Side-chain swaps in a nanobody against a DinB-like protein

The target is a DinB-like domain-containing protein from a Heimdallarchaeota archaeon: MTEEIKKNAGITQNLQFLFGQLEETRGRLLNLLSKIPEEIIDKTPDDKSIESIATLLDHIAAVEWSWIFEDIDGEKMGEEWKYAFALRSWSEVKQRTGKSLSFYLDQLNKVRKQIITRITKMNQDDRERIVGQEKQKYTIEWILYHLNHHEAQHHGQISILNRLFNENS

The starting nanobody, numbered sequentially along its chain, is: QVQLVESGGGLVQAGGSLRLSCAASGITFPRDIVGWYRQAPGKERELVAGIISGDYFTYYADSVKGRFTISRDNAKNTVYLQMNSLKPEDTAVYYCAARSVEDPDGEYWGQGTQVTVSS

Folding the sequences together gives this model.
């Protein structure tokens, strides 16, 4: 199965638009995070239905890095990302705890700078290439669209966790 | 329809080996966490081994490190658990589970396969 977007001048304008969407979505996430007390970012619901805010922030950065550097460039994620996979199905993998909110914000910013730098250095052929495995292929434009969708989904989860644990909700 | 089907379980003597397979249908194993869990009678289900295809990061419970190996064959859309040096304590129902790294609601479980290790 191959997903493909038309290759023309509109593709370049779409990339600029998708970058704008990514920045707007990040701005909304950062605004939410500015209202979240430090003491709740490691908390999880008793039923473990959602990961902690901290784990979700690790996860957002890891997925963003992975799509650009693993799927496009074939690089392997390092061990520093192991905490991004402390999802419900891997409950025995310990979550990262005891880090400040600023640690996660710095990680998000560092990854975002890396992917923007990587994408803006792509030539036209790179920007139009299809990446992925034989049965699942994706364009660069689709990947950026997906990263925007993915972050917005986790913003919603973080908002719910804030409502559950913030004493002034 | 998404289905995960485990196979390869059975009865084996202590010290023996088994290879479990988890074949997916209805999806291609994407950028997701795939794990093998086990549940012994009267015990809680525990994660035994896991693999993430996009990162090639693996996890093993301390009780199985060095004896079990998880691997993936993307062409066959299948994840394997090679279990060597089996002990009676490994007796359990083994479940395959896939969970989306990107979609927390994307979780799928197999029906389980019995592994019994006789002393």
């Amino acid at each position: 199965m191959t997903e493909e977007i038309k290759k023309n001048a509109g593709i370049t304008q779409n990339l600029q638009f998708l970058f704008g969407q990514l920045e707007e979505t990040r701005g909304r996430l950062l605004n939410l995070l500015s209202k979240i007390p430090e003491e709740i970012i490691d908390k999880t619901p008793d039923d473990k239905s959602i990961e902690s805010i901290a784990t979700l922030l690790d996860h957002i950065a890891a997925v963003e890095w992975s799509w650009i550097f693993e799927d496009i460039d074939g690089e392997k994620m390092g061990e520093e990302w192991k905490y991004a996979f402390a999802l419900r199905s891997w409950s025995e993998v310990k979550q990262r705890t005891g880090k400040s909110l600023s640690f996660y914000l710095d990680q998000l910013n560092k990854v975002r700078k890396q992917i923007i730098t990587r994408i803006t250095k792509m030539n036209q052929d790179d920007r139009e290439r299809i990446v992925g495995q034989e049965k699942q292929k994706y364009t660069i434009e689709w990947i950026l669209y997906h990263l925007n969708h993915h972050e917005a989904q986790h913003h919603g989860q973080i908002s719910i966790l804030n409502r559950l644990f913030n004493e002034n909700s | 329809q998404v289905q995960l089907v485990e196979s390869g379980g059975g009865l084996v003597q202590a010290g023996g080996s088994l290879r479990l397979s988890c074949a997916a249908s209805g999806i291609t194993f994407p950028r997701d966490i795939v794990g093998w869990y086990r549940q012994a009678p009267g015990k809680e289900r525990e994660l035994v081994a896991g693999i993430i295809s996009g990162d090639y990061f693996t996890y093993y419970a301390d009780s199985v490190k060095g004896r079990f190996t998880i691997s993936r064959d993307n062409a066959k859309n299948t994840v394997y658990l090679q279990m060597n040096s089996l002990k009676p304590e490994d007796t359990a129902v083994y479940y395959c589970a896939a969970r989306s790294v990107e979609d927390p609601d994307g979780e799928y479980w197999g029906q389980g396969t019995q592994v019994t290790v006789s002393s």

Every structure here is modelled, so each effect on binding is a prediction rather than a measurement.

How does the Pro30Tyr variant bind the target compared with the starting design?

Prediction: It binds more tightly. With proline at this CDR1 position, the nanobody has no reliable placement on the target. With tyrosine it has one, and the new side chain hydrogen-bonds to target Asp71 while resting against that residue, Gly132 and Gln133. A broad ring with a polar tip plausibly suits this polar patch. The variant becomes the current lead.

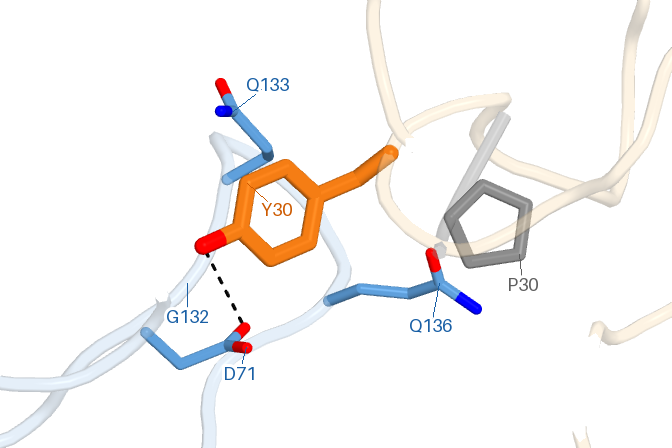
Pro30Tyr beside target Asp71, Gly132, Gln133 and Gln136, with the old side chain gray, the new one orange and target residues blue. These views use one predicted model apiece and draw its polar contacts as dashes; the discussion ignores those that don't recur across predictions.

Is the Phe57Asp variant expected to keep, gain or lose binding?

Prediction: Likely to lose binding. Phe57, in CDR2, lies against target Gly78, Glu79, Trp81, Lys82 and Phe85, and with aspartate there the model finds no dependable binding arrangement. The swap removes a large nonpolar surface and would bring negative charge near target Glu79, either of which could hurt. Phe57 stays.

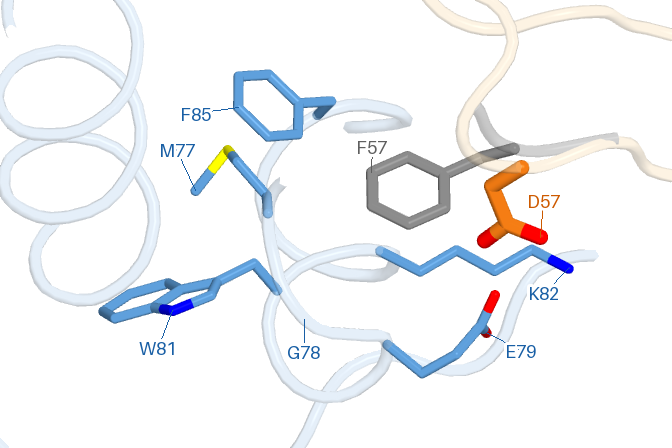
Phe57Asp with target Gly78, Glu79, Trp81, Lys82 and Phe85.

Do Arg31Leu and Tyr56Ile together weaken or strengthen binding?

Prediction: They weaken it greatly. Arg31, in CDR1, hydrogen-bonds to target Ser66, leans on Trp67 and forms a salt bridge with Asp71. Tyr56, in CDR2, rests on target Glu70 and Lys76. The variant has no trustworthy placement, and neither aliphatic replacement can offer a charge or a side-chain hydrogen bond. This step cannot divide the blame, and both swaps are dropped.

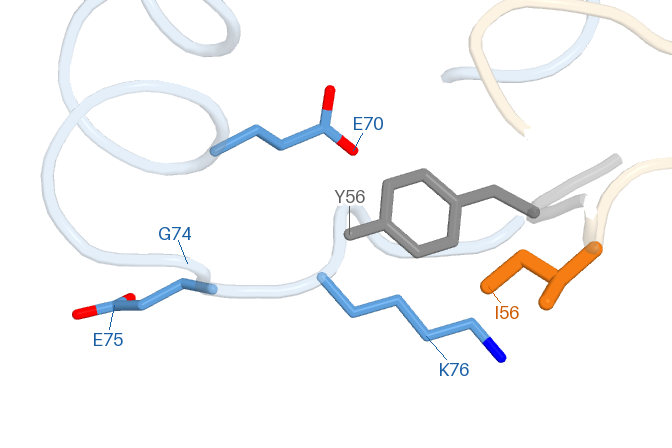
Tyr56Ile with target Glu70, Gly74, Glu75 and Lys76.

Does Arg31Phe make the nanobody stickier to the target?

Prediction: No, far less sticky. Changing Arg31 alone is enough to leave the complex unresolved. Phenylalanine could in principle stack on target Trp67, but it cannot replace the bonds to Ser66 and Asp71. The site appears to need arginine's charge and hydrogen-bond donors, which also fits the result with leucine. Arg31 is kept.

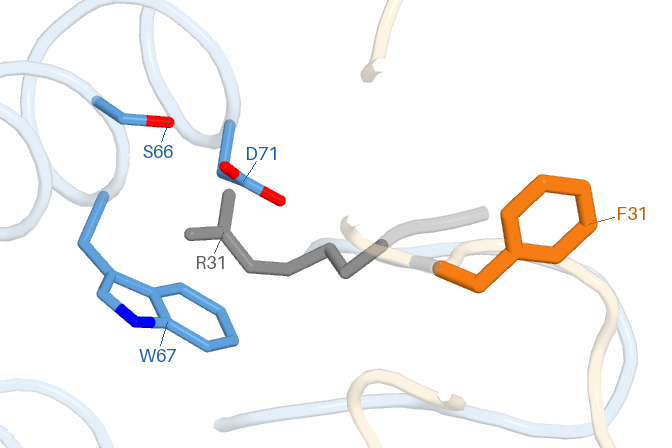
Arg31Phe with target Ser66, Trp67 and Asp71.

Does the nanobody bind better with Gly50Arg and Tyr59Gly?

Prediction: No, worse. Both positions are in CDR2, where Gly50 only grazes target Trp90 and Tyr59 covers Trp90, Glu92 and Val93. After the swaps, the model cannot settle on a position for the nanobody. Arginine may crowd the tryptophan, or losing the tyrosine ring may remove needed support. Neither swap is carried forward.

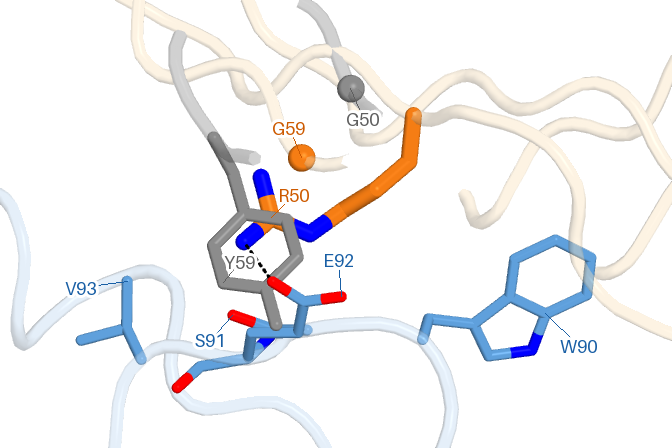
Gly50Arg and Tyr59Gly with target Trp90, Ser91, Glu92 and Val93.

Is the variant with Gly50Asp and Ile52Asn better, worse or the same as the current lead?

Prediction: About the same. Asp50 hydrogen-bonds to the side chain and backbone of target Ser91. Ile52, also in CDR2, sat against target Phe85 and Trp90, whereas Asn52 keeps only Phe85 and bonds to its backbone. The nanobody shifts, and its Tyr37 trades a bond to the target Ser89 backbone for contact with Trp90. The gains and losses seem to cancel, and the current lead stands.

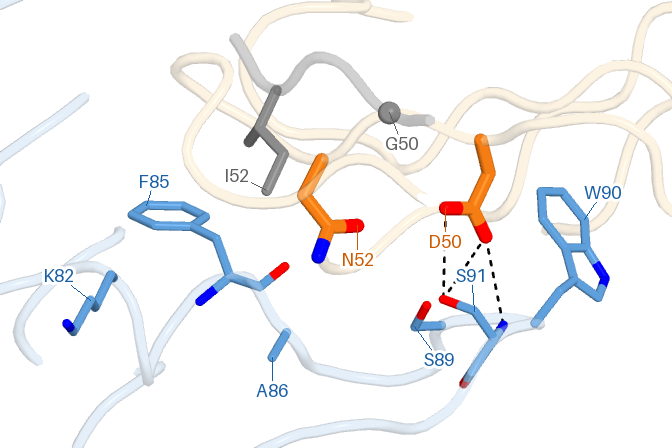
Ile52Asn and Gly50Asp with target Phe85, Ala86, Ser89, Trp90 and Ser91.

How does the Tyr30Leu variant bind compared with the current lead?

Prediction: It binds more weakly. Leucine only brushes target Glu70 and Asp71, giving up tyrosine's hydrogen bond and its contacts with Gly132 and Gln133. Binder Tyr56 also leaves target Glu70, and Phe57 leaves Phe85. Together with the proline result, this suggests that tyrosine's reach or polar tip matters more than nonpolar bulk. Tyr30 remains.

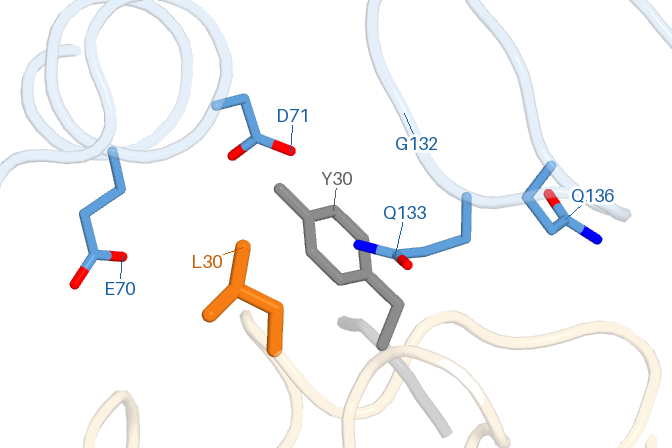
Tyr30Leu with target Glu70, Asp71, Gly132 and Gln133.

Should we expect Arg99Gln to keep, gain or lose binding?

Prediction: Likely to keep it. Arg99, in CDR3, hydrogen-bonds to target Ser89 and the backbone of Ala86, while glutamine makes only glancing contact with Leu87 and Ser89. Elsewhere, binder Pro104 gains contact with target Gln153 and Tyr56 loses Glu70. The contacts do not clearly explain why losing those bonds costs so little. With no gain, the swap is not adopted.

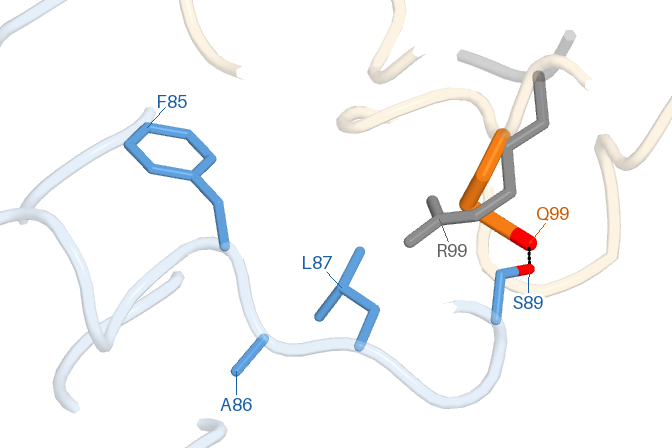
Arg99Gln with target Phe85, Ala86, Leu87 and Ser89.

Does Thr28Leu weaken or strengthen binding?

Prediction: Neither; it is about steady. Thr28, in CDR1, rests on target Gln136, which leucine hardly reaches. Binder Ile33 picks up target Leu87, while target Arg88 loses its salt bridge with binder Asp105 and comes close to the like-charged Arg99. The contact at position 28 seems to contribute little, and the current lead keeps threonine.

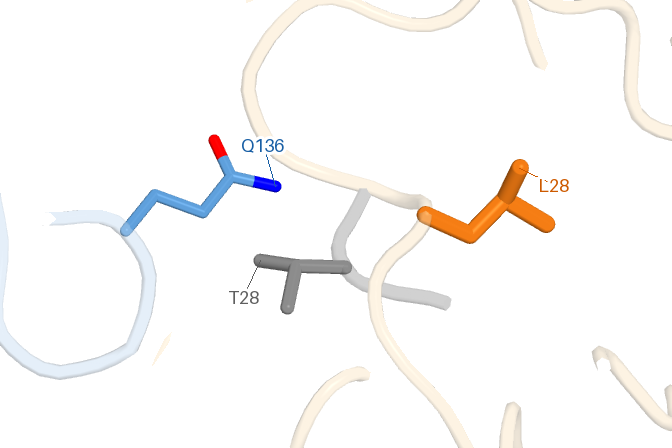
Thr28Leu with target Gln136.

Does Val101Ile make the nanobody stickier?

Prediction: Yes, much stickier. Both side chains at this CDR3 position sit against target Phe85, but isoleucine has one more carbon. Binder Glu102 gains a backbone hydrogen bond with target His59, and Pro104 meets Leu87, although Thr28, Tyr30 and Tyr56 each give up a packing contact. A fuller fit against the aromatic ring may seat the whole loop better. This variant is now the current lead.

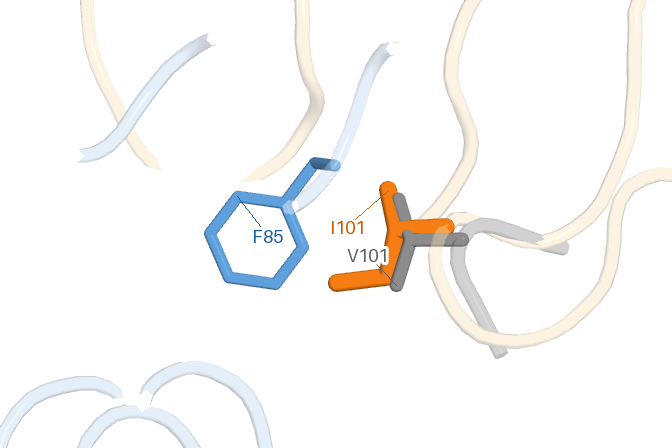
Val101Ile with target Phe85.

Does the nanobody bind better with Gly54Arg and Glu102Asp?

Prediction: Yes, better. Gly54, in CDR2, had no lasting contact, whereas Arg54 forms salt bridges with target Glu70 and Asp71 and a backbone hydrogen bond with Lys76. In CDR3, Asp102 retains glutamate's bonds to target His59, Trp67 and His146 and its contact with Val63. It no longer presses against His146 and His150, but adds a backbone bond with the latter.

Binder Tyr30 meanwhile loses its bond to target Asp71, so that bond appears dispensable here. Positive charge suits the acidic pair, but neither swap is tested alone, so neither can claim the gain. Both enter the current lead.

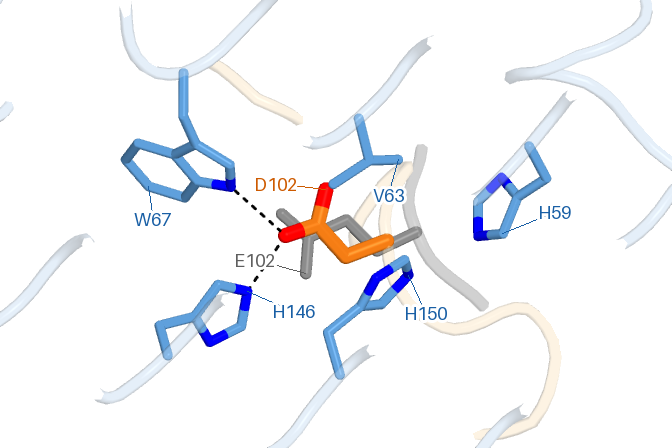
Glu102Asp with target His59, Val63, Trp67, His146 and His150.

Is the variant with Gly50Tyr and Ile101Ser better, worse or the same?

Prediction: Worse. Tyr50 reaches target Ala86 and Trp90, but binder Ile33 and Ile52 lose their respective contacts with those residues. Ser101 still touches target Phe85, with far less nonpolar surface to offer, and Tyr30 regains its bond to Asp71. The bulky ring may displace its neighbours, or serine may underfill its site. Both swaps are set aside.

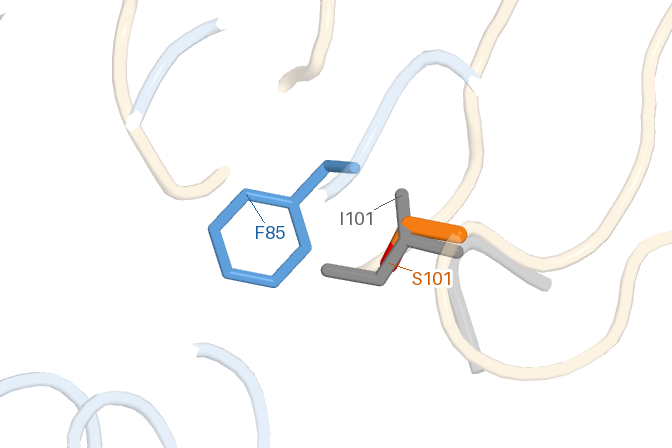
Ile101Ser with target Phe85.

How does the Arg99Lys variant bind compared with the current lead?

Prediction: It binds more weakly. Arg99 now hydrogen-bonds to target Ser89 and the backbones of Phe85 and Ala86, while lysine merely rests on Ser89. Binder Asp102 and Pro104 also lose contact with target Val63 and Arg88, respectively. Positive charge alone seems insufficient. Since glutamine was tolerated earlier, arginine's bonds may matter more in the present loop, or lysine may carry a cost of its own. Arg99 stays.

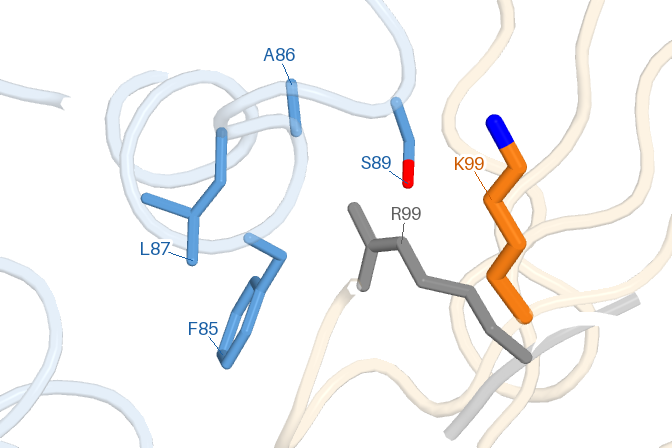
Arg99Lys with target Phe85, Ala86, Leu87 and Ser89.

Is Asp32Lys expected to keep, gain or lose binding?

Prediction: Likely to keep it. Asp32, in CDR1, has no consistent partner, and lysine only skims target Gln136. Binder Thr28 and Tyr30 gain hydrogen bonds to target Gln136 and Asp71, with no clear benefit. Reversing the charge probably matters little at the edge of the interface, and the current lead is unchanged.

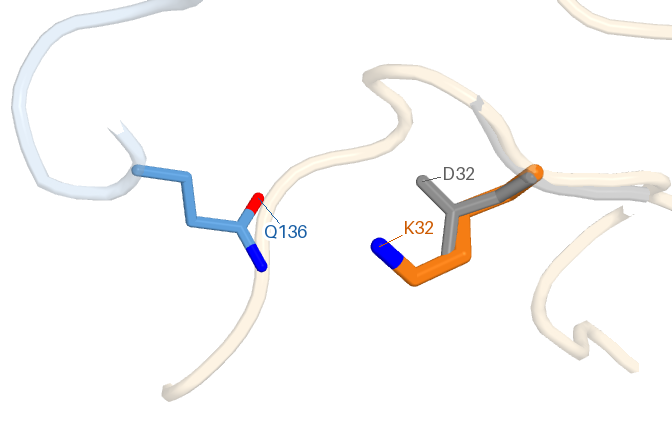
Asp32Lys with target Gln136.

Do Ile51Phe and Asp102Ser weaken or strengthen binding?

Prediction: They weaken it sharply. Position 51, in CDR2, scarcely meets target Trp90 with either side chain. Ser102 holds on to target His146 alone, losing His59, Val63, Trp67 and His150. The nanobody shifts, and its Arg99 loses the bond to the target Phe85 backbone. The broken network around position 102 is a plausible cause, though phenylalanine could also disturb the nanobody's fold. Neither swap is kept.

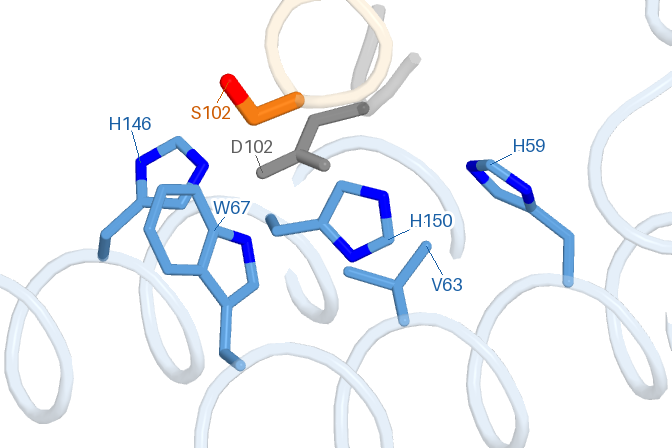
Asp102Ser with target His59, Val63, Trp67, His146 and His150.

The best design overall carries Pro30Tyr, Gly54Arg, Val101Ile and Glu102Asp. It is predicted to bind far better than the start, with moderate confidence in the modelled interface.

Its sequence is: QVQLVESGGGLVQAGGSLRLSCAASGITFYRDIVGWYRQAPGKERELVAGIISRDYFTYYADSVKGRFTISRDNAKNTVYLQMNSLKPEDTAVYYCAARSIDDPDGEYWGQGTQVTVSS

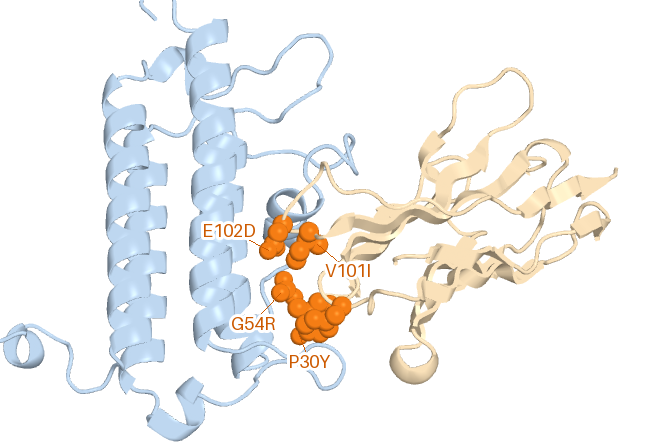
The whole final complex, with the target pale blue, the binder pale orange and the side chains that differ from the start as orange spheres.

What, then, does this target want from a binder? Facing its acidic Glu70 and Asp71, the predictions favor positive charge, with arginine at binder position 31 and, less certainly, at 54. Nearby, they favor tyrosine at 30 over proline or leucine. They also favor nonpolar cover for the target's aromatic residues: Ile101 on Phe85, and Phe57 and Tyr59 around Trp90.

In CDR3, the favored designs place an acidic residue at 102 among target Trp67 and the histidines, and Arg99 beside the target backbone at Phe85 and Ala86. Binder positions 28 and 32 appear more forgiving.

The predictions argue against a nonpolar residue at 31, aspartate at 57 and lysine at 99. Large side chains at 50, glycine at 59 and serine at 101 or 102 also look unfavorable, though each appears only alongside another swap.